The target is a KANL3/Tex30 alpha/beta hydrolase-like domain-containing protein from Actinomycetota.

Target sequence: MAEGLGAAGLVLVAYPLHAPGRPDKQRDEHFPAIEVPCLFVSGTRDTFGTPEELTAATASIAGPVTHVWVEGGRHELKGADEQVVAAARDWLGSLG

Starting nanobody, numbered sequentially along the chain: QVQLVESGGGLVQAGGSLRLSCGASGTSGPVYYMGWYRQASGKQRELVASITRSGNTNYADSVKGRFTISRDNAKNTVYLQMNSLKPEDTAVYYCKAAIYDRSTGTFYWGQGTQVTVSS

Predicted structure:
């Protein structure tokens, strides 16, 4: 069995789950095929997907999923660069 | 630490009913998403029903009208009422929950409970 490269993960910042106003048309059909660890970093006021919506959608991802929420953040995550970098760094450290 | 414990599975005749429960323990906060999945022998695990903290539900087409998901937020427990059971509902049923601590969260799985529907 080959090993090594299968430990890759995904960092998804402000994932656009759906267009604003279109929560019934979600971009999650490929989620069941994702088997690598995922980190989602999103704002709690992101109109492209609420925390509740993104949590429900990412439930279909086969691999481990971590959510980190930027309180008050909108889709652009204006002013949140340090929070996003810190979340990614901490998450990568948790992968060992 | 966090544990999800399913109960209520068993053997039942076609047309019968079962009620599954899944309790979350070891959590310091509310459980934001709870869902039931099932895996029949030789098949992939599939969503059966899910419910969010606000009460928004989702059902697989194959169970609509027969299964009802509900939750008790105070007990961090989700229920699946399964009516009009068919042999094709036979599977191991797993509970899945999203548990957040402040701004960080992840999903947990239970160990599963067997449901067998005989014709």
């Amino acid at each position: 069995m080959a090993e090594g490269l299968g430990a890759a993960g995904l960092v998804l910042v402000a994932y656009p789950l759906h267009a604003p106003g279109r929560p019934d048309k979600q971009r999650d059909e490929h989620f069941p095929a994702i088997e690598v660890p995922c980190l989602f970093v999103s704002g709690t006021r992101d109109t492209f997907g609420t925390p509740e919506e993104l949590t429900a959608a990412t439930a279909s991802i086969a691999g481990p999923v971590t959510h980190v929420w930027v309180e008050g953040g909108r889709h652009e995550l204006k002013g949140a660069d340090e929070q996003v970098v810190a979340a990614a760094r901490d998450w990568l450290g948790s992968l060992g | 630490q966090v544990q999800l414990v399913e109960s209520g599975g068993g053997l039942v005749q076609a047309g019968g009913s079962l009620r599954l429960s899944c309790g979350a323990s070891g959590t310091s906060g509310p459980v934001y998403y709870m869902g039931w999945y099932r895996q029949a022998s030789g098949k992939q695990r599939e969503l059966v029903a899910s419910i969010t903290r606000s009460g928004n539900t989702n059902y697989a087409d194959s169970v609509k009208g027969r299964f009802t998901i509900s939750r008790d937020n105070a007990k961090n427990t989700v229920y699946l009422q399964m009516n009009s059971l068919k042999p094709e509902d036979t599977a191991v049923y797993y509970c899945k929950a999203a548990i957040y601590d402040r701004s960080t969260g992840t999903f947990y799985w239970g160990q599963g409970t067997q449901v067998t529907v005989s014709s």

All structures and binding effects here are computed predictions, and experiments might show something different.

## Variant 1: Two tyrosines

Tyr33Arg/Tyr100Val is predicted to weaken binding greatly relative to the starting design, which remains the reference. There, Tyr33 in CDR1 rests against the target's helical Ala56 and Ala59. Tyr100 in CDR3 hydrogen-bonds to target Thr55 and His67 and lies against both, as well as Trp69.

The variant cannot be placed reliably on the target, so its contacts are unknown. Alanines offer arginine no countercharge and valine lacks tyrosine's reach, so either edit could be responsible.

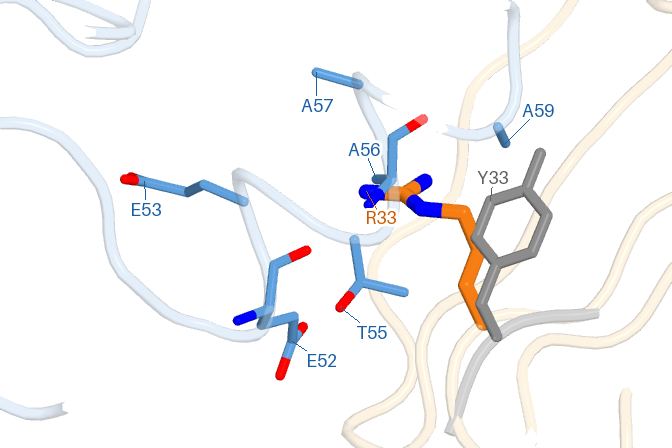
Tyr33Arg overlaid on the reference pose near target Ala56 and Ala59, with the old side chain gray, the new one orange and target residues blue. Each close-up shows one of several predicted models, with close polar atoms joined by dashes; a bond that most other predictions lack is treated as absent in the text.

## Variant 2: Three aromatic positions

A large destabilization of the complex is predicted for Tyr33Phe/Tyr100Arg/Phe107Tyr, and the edits are dropped. In the reference, CDR3's Phe107 bridges the target's helix (Thr55, Thr58, Ala59) and strand (Val65, His67). An added hydroxyl may fit poorly there, but the variant yields no dependable structure, and both tyrosine edits also alter contact residues.

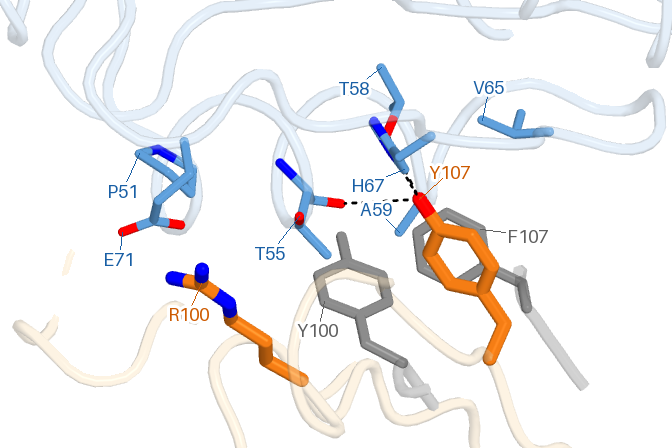
Phe107Tyr and Tyr100Arg with target Thr55, Thr58, Ala59, Val65 and His67.

## Variant 3: Branched side chains in CDR3

Ser103Thr/Thr104Ile/Gly105Thr is predicted to strengthen binding greatly and becomes the reference. Binder positions 103 and 105 keep their backbone hydrogen bonds to the backbones of target Trp69 and His67, respectively, while 104 still only grazes the strand. Unlike glycine, Thr105 also packs against both residues and hydrogen-bonds to Trp69.

Beta-branched residues favor extended backbones, so the edits may also prepare CDR3 to pair with the strand. Together they apparently outweigh losing Tyr100's hydrogen bond to target Thr55 and Phe107's packing against target His67.

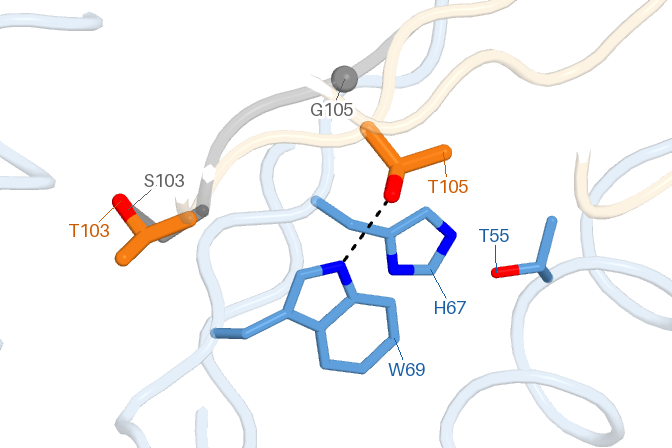
Gly105Thr and Ser103Thr beside target Thr55, His67 and Trp69.

## Variant 4: Rings along the strand

With Ile104Phe/Thr106Tyr, predicted binding is essentially unchanged, and the reference stays. Both old CDR3 residues only brush the target, whereas Phe104 lies against target Val68 and Tyr106 against target Thr66. The extra contact brings no clear benefit, perhaps because the rings remain partly exposed to water.

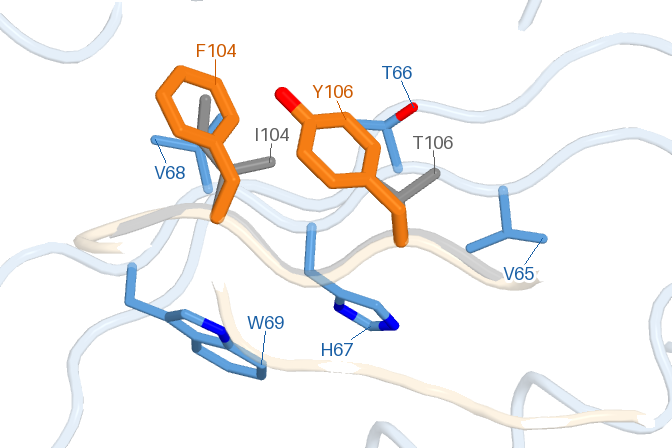
Ile104Phe and Thr106Tyr along the target stretch from Val65 to Trp69.

## Variant 5: Positions 33, 98 and 100

Tyr33Glu/Ala98Val/Tyr100His is predicted to destabilize the complex severely and is set aside. In the reference, Tyr33 covers the target's two helical alanines, Ala98 in CDR3 skims target Thr55, and Tyr100 leans on target Trp69. No trustworthy arrangement emerges for the variant. One plausible cost is stripping water from glutamate to place it against a nonpolar patch.

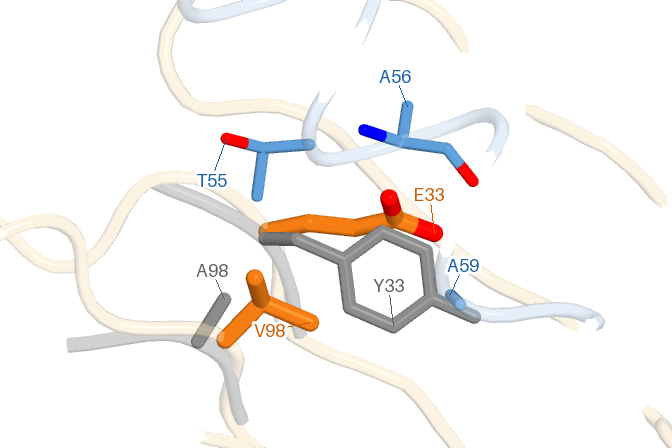
Tyr33Glu and Ala98Val overlaid on the reference pose, with target Thr55, Ala56 and Ala59.

## Variant 6: CDR2 and position 107

Binding is predicted to weaken sharply with Thr52Ile/Ser54Arg/Phe107Tyr, so the reference holds. Binder Thr52 and Ser54 in CDR2 both hydrogen-bond to target Glu52. Ile52 cannot replace that bond and makes only glancing contact, although Arg54 forms a salt bridge with the glutamate.

Tyr107 hydrogen-bonds to target Thr58 and the Thr55 backbone, and trades packing against Thr58 for His67. These new polar contacts may not repay the lost CDR2 bonds and the cost of burying a hydroxyl.

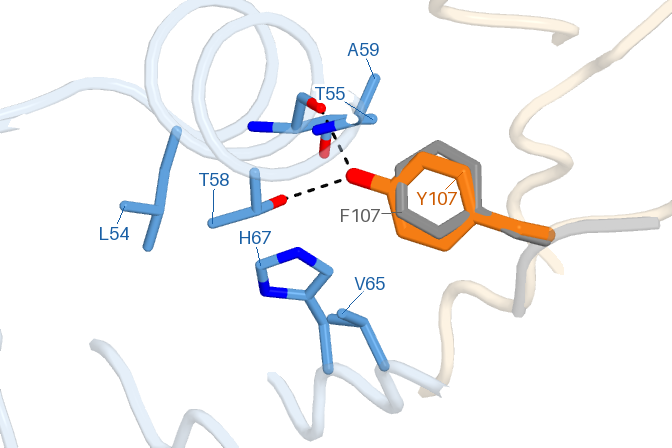
Phe107Tyr among target Thr55, Thr58, Ala59, Val65 and His67.

## Variant 7: Two leucines and a lysine

Ser54Leu/Thr105Lys/Phe107Leu is predicted to weaken binding substantially and is not kept. Its placement is uncertain, leaving only the old contacts as clues. Leu54 has no hydroxyl for target Glu52, Lys105 puts a flexible, charged chain where threonine meets target His67 and Trp69, and Leu107 offers less surface between helix and strand. Any of these could contribute.

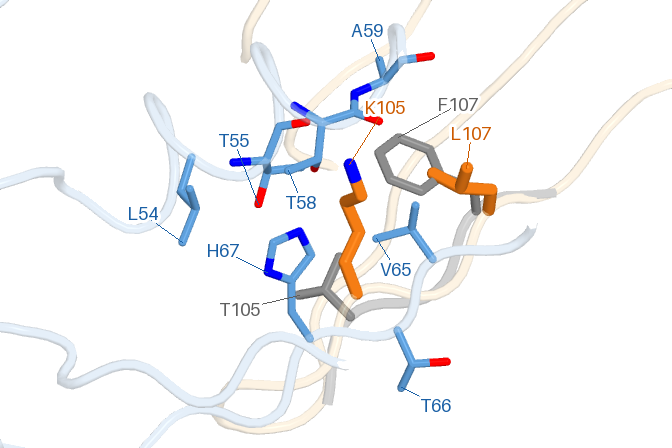
Thr105Lys and Phe107Leu overlaid on the reference pose near target Thr55, Thr58, Val65 and His67.

## Variant 8: Positions 103 and 107

For Thr103Val/Phe107Ser, the prediction is a strongly destabilized complex with no well-defined geometry, and the reference stands. Thr103 bonds to target Trp69 through its backbone, which valine could also do. The likelier cause is serine, which is too small to replace Phe107's ring against target Thr55, Thr58, Ala59 and Val65.

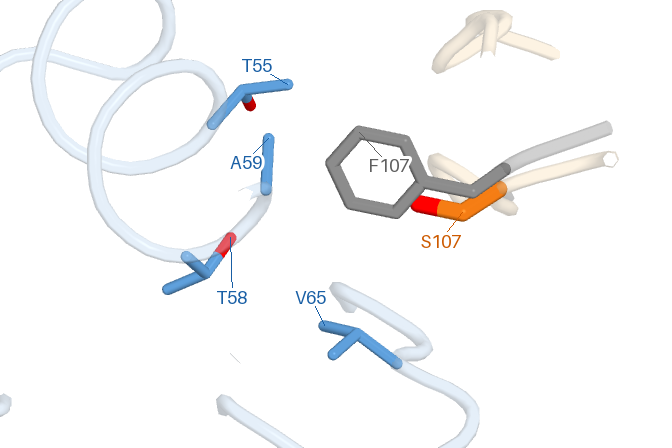
Phe107Ser with target Thr55, Thr58, Ala59 and Val65.

## Variant 9: CDR1 and position 107

Tyr32Arg/Tyr33Thr/Phe107Arg is predicted to weaken binding drastically and is discarded. It removes three rings from the target's helix, including Tyr32, which rests on target Thr55 in this reference. The new contacts cannot be assigned, but charged or small polar side chains probably substitute poorly for so much aromatic surface.

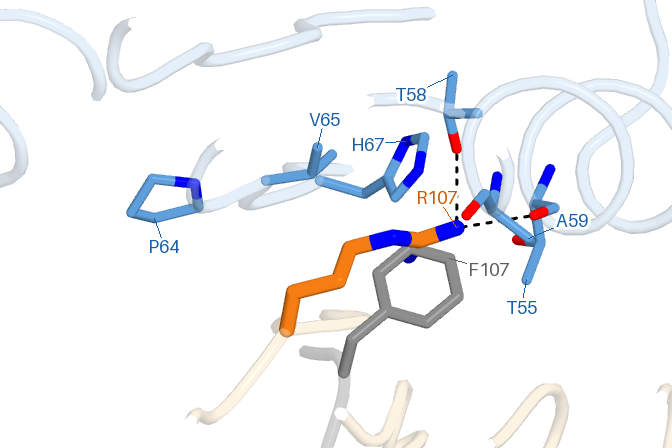
Phe107Arg near target Thr55, Thr58, Ala59, Val65 and His67.

## Variant 10: Methionine and glutamine

The pair Tyr33Met/Asn56Gln is predicted to destabilize the complex greatly, leaving the reference in place. No reliable binding mode is found. Since Asn56 in CDR2 only grazes target Glu52, suspicion falls mainly on position 33. Covering target Ala56 and Ala59 may take tyrosine's particular shape as well as a nonpolar surface.

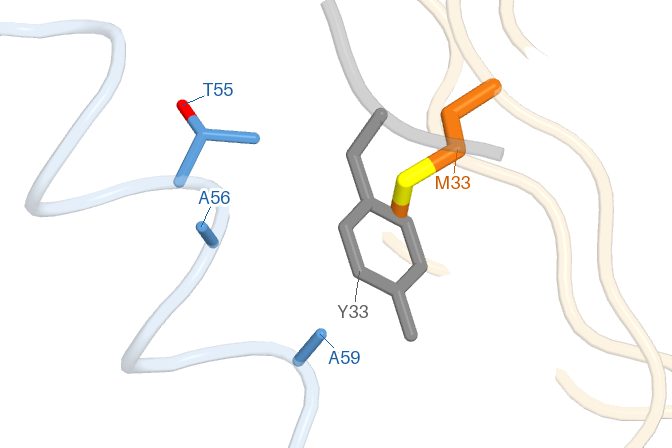
Tyr33Met beside target Thr55, Ala56 and Ala59.

## Variant 11: CDR2 and the framework

Ser54Thr/Lys96Arg is predicted to weaken binding by a wide margin and is not adopted. Thr54 still hydrogen-bonds to target Glu52 but loses the bond made by serine's backbone. Arg96, where the framework leads into CDR3, keeps lysine's bond to the target Ala59 backbone. Meanwhile, Phe107 stops packing against target Thr58. The extra bulk may shift the interface, though such modest changes do not fully explain the loss.

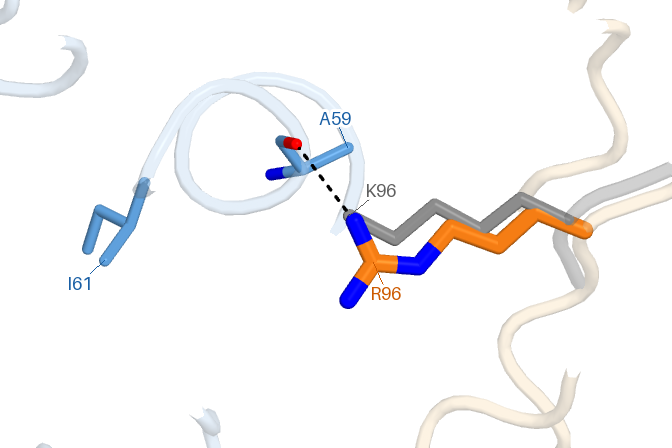
Lys96Arg with target Ala59 and Ile61.

## Variant 12: Positions 100 and 106

Tyr100Leu/Thr106Asn is predicted to stabilize the complex, and both edits enter the reference. Thr106 only brushes target Val65, whereas Asn106 hydrogen-bonds to target Thr66. Leu100 retains little of tyrosine's contact with target Trp69, and Thr105 loses its packing against target His67. An amide suits a threonine partner and may account for the gain, but neither edit is tested alone.

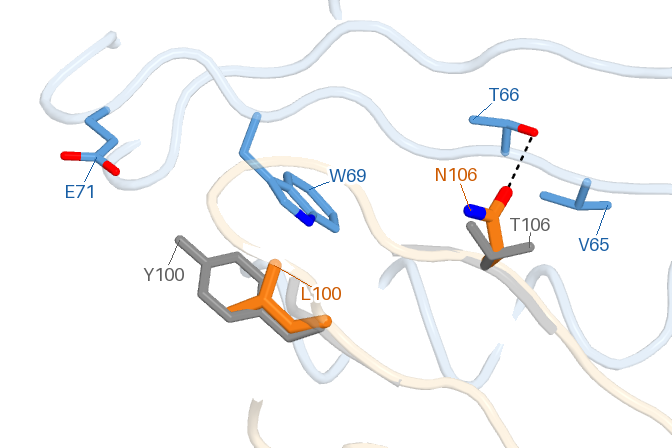
Tyr100Leu and Thr106Asn with target Val65, Thr66, Trp69 and Glu71.

## Variant 13: Positions 104 and 107

Greatly weakened binding is predicted for Ile104Leu/Phe107Arg, so neither edit is carried forward. The variant has no convincing docked structure. Ile104 makes only light contact with the target strand, and leucine is chemically similar. As in variant 9, arginine puts a charge where Phe107 meets an uncharged surface, making it the more probable cause.

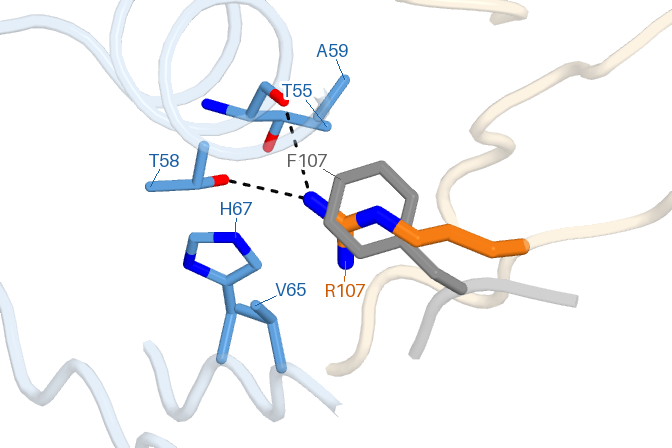
Phe107Arg among target Thr55, Thr58, Ala59, Val65 and His67.

## Variant 14: Two smaller side chains

Tyr32Thr/Ile99Val is predicted to strengthen binding and takes over as the reference. By now Tyr32 in CDR1 only skims target Thr55, as does its replacement, and neither residue at CDR3 position 99 holds a steady target contact. A new hydrogen bond appears elsewhere, between binder Asn56 and target Glu52. The loops may settle differently, but contacts at the edited positions do not explain the gain.

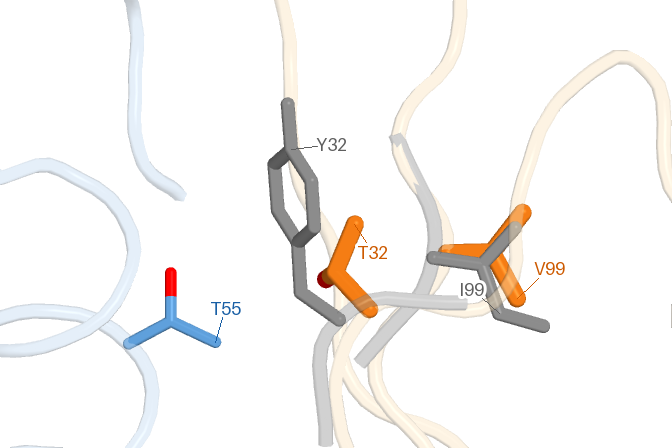
Tyr32Thr and Ile99Val with target Thr55.

## Variant 15: Positions 53, 103 and 105

Arg53Ser/Thr103Tyr/Thr105Glu leaves the predicted stability of the complex about the same, and the reference is retained. Position 53 in CDR2 stays marginal to target Glu52, and both CDR3 backbone bonds to the strand persist. Tyr103 packs against target Val68 instead of Glu71.

Glu105 hydrogen-bonds to target Thr55 and Trp69, shifting its packing from His67 and Trp69 to Thr55, while binder Asn106 gains packing against target Thr66. This segment seems to allow some side-chain exchange while its backbone stays paired.

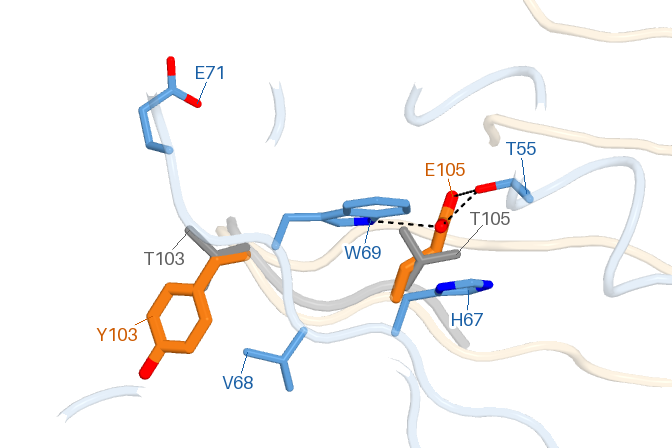
Thr105Glu and Thr103Tyr with target Thr55, His67, Val68, Trp69 and Glu71.

## Variant 16: An edit in each loop

Tyr33Phe/Arg53Tyr/Thr105Leu is predicted to destabilize the complex heavily and is rejected. Its contacts cannot be modelled with confidence. Leu105 lacks the polar side chain that threonine or glutamate can offer target Trp69, and Tyr53 adds a ring near target Glu52. Phe33 also appears in variant 2, so Tyr33's hydroxyl may matter, although it shows no hydrogen bond to the target.

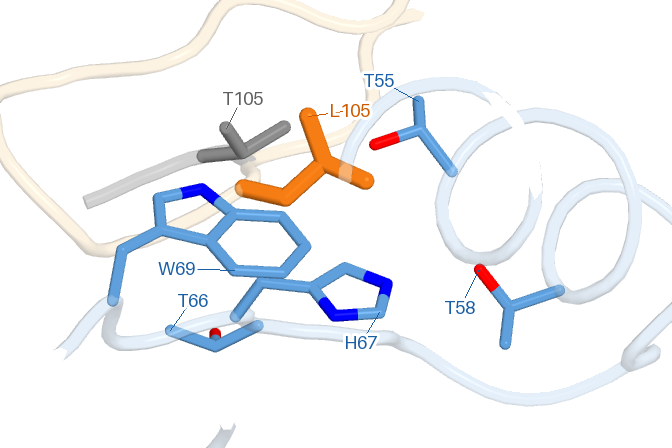
Thr105Leu overlaid on the reference pose near target Thr55, His67 and Trp69.

## The final design

The best design is variant 14, which accumulates Tyr32Thr/Ile99Val/Tyr100Leu/Ser103Thr/Thr104Ile/Gly105Thr/Thr106Asn. Together these edits are predicted to strengthen binding greatly over the start, and the interface is modelled with confidence.

Final sequence: QVQLVESGGGLVQAGGSLRLSCGASGTSGPVTYMGWYRQASGKQRELVASITRSGNTNYADSVKGRFTISRDNAKNTVYLQMNSLKPEDTAVYYCKAAVLDRTITNFYWGQGTQVTVSS

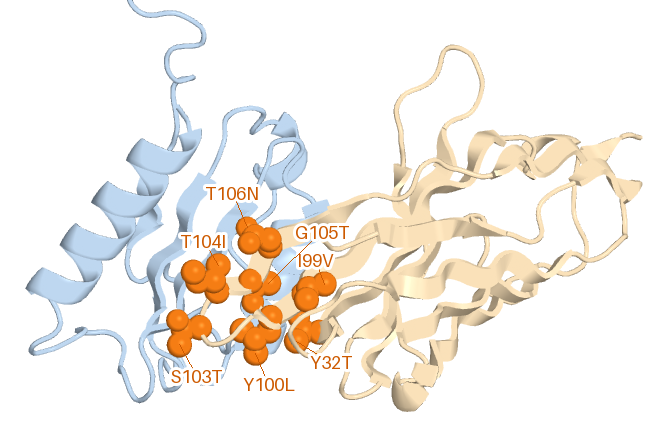
The whole final complex, with the target pale blue, the binder pale orange and side chains that differ from the start as orange spheres.

## What this target wants

On the target's helix, the predictions favor binder Tyr33 over Ala56 and Ala59, with binder Phe107 bridging to the strand. Binder Tyr37, in the framework, and Lys96 hydrogen-bond to the target Ala59 backbone. Target Glu52 is best served by compact polar partners, here CDR2's Thr52, Ser54 and Asn56.

Along the target's strand, the predictions favor backbone pairing through binder positions 103 and 105, a polar side chain at 105 for target Trp69, and asparagine at 106 for target Thr66. Binder positions 32 and 100 need not be aromatic, and rings at 104 and 106 bring no clear gain.

The predictions argue against enlarging the binder's Thr52, Ser54 or Lys96, and most consistently against replacing Tyr33 or Phe107, even with a similar ring. Each such edit comes with others, so individual blame is uncertain, but every variant containing one is predicted to bind far more weakly.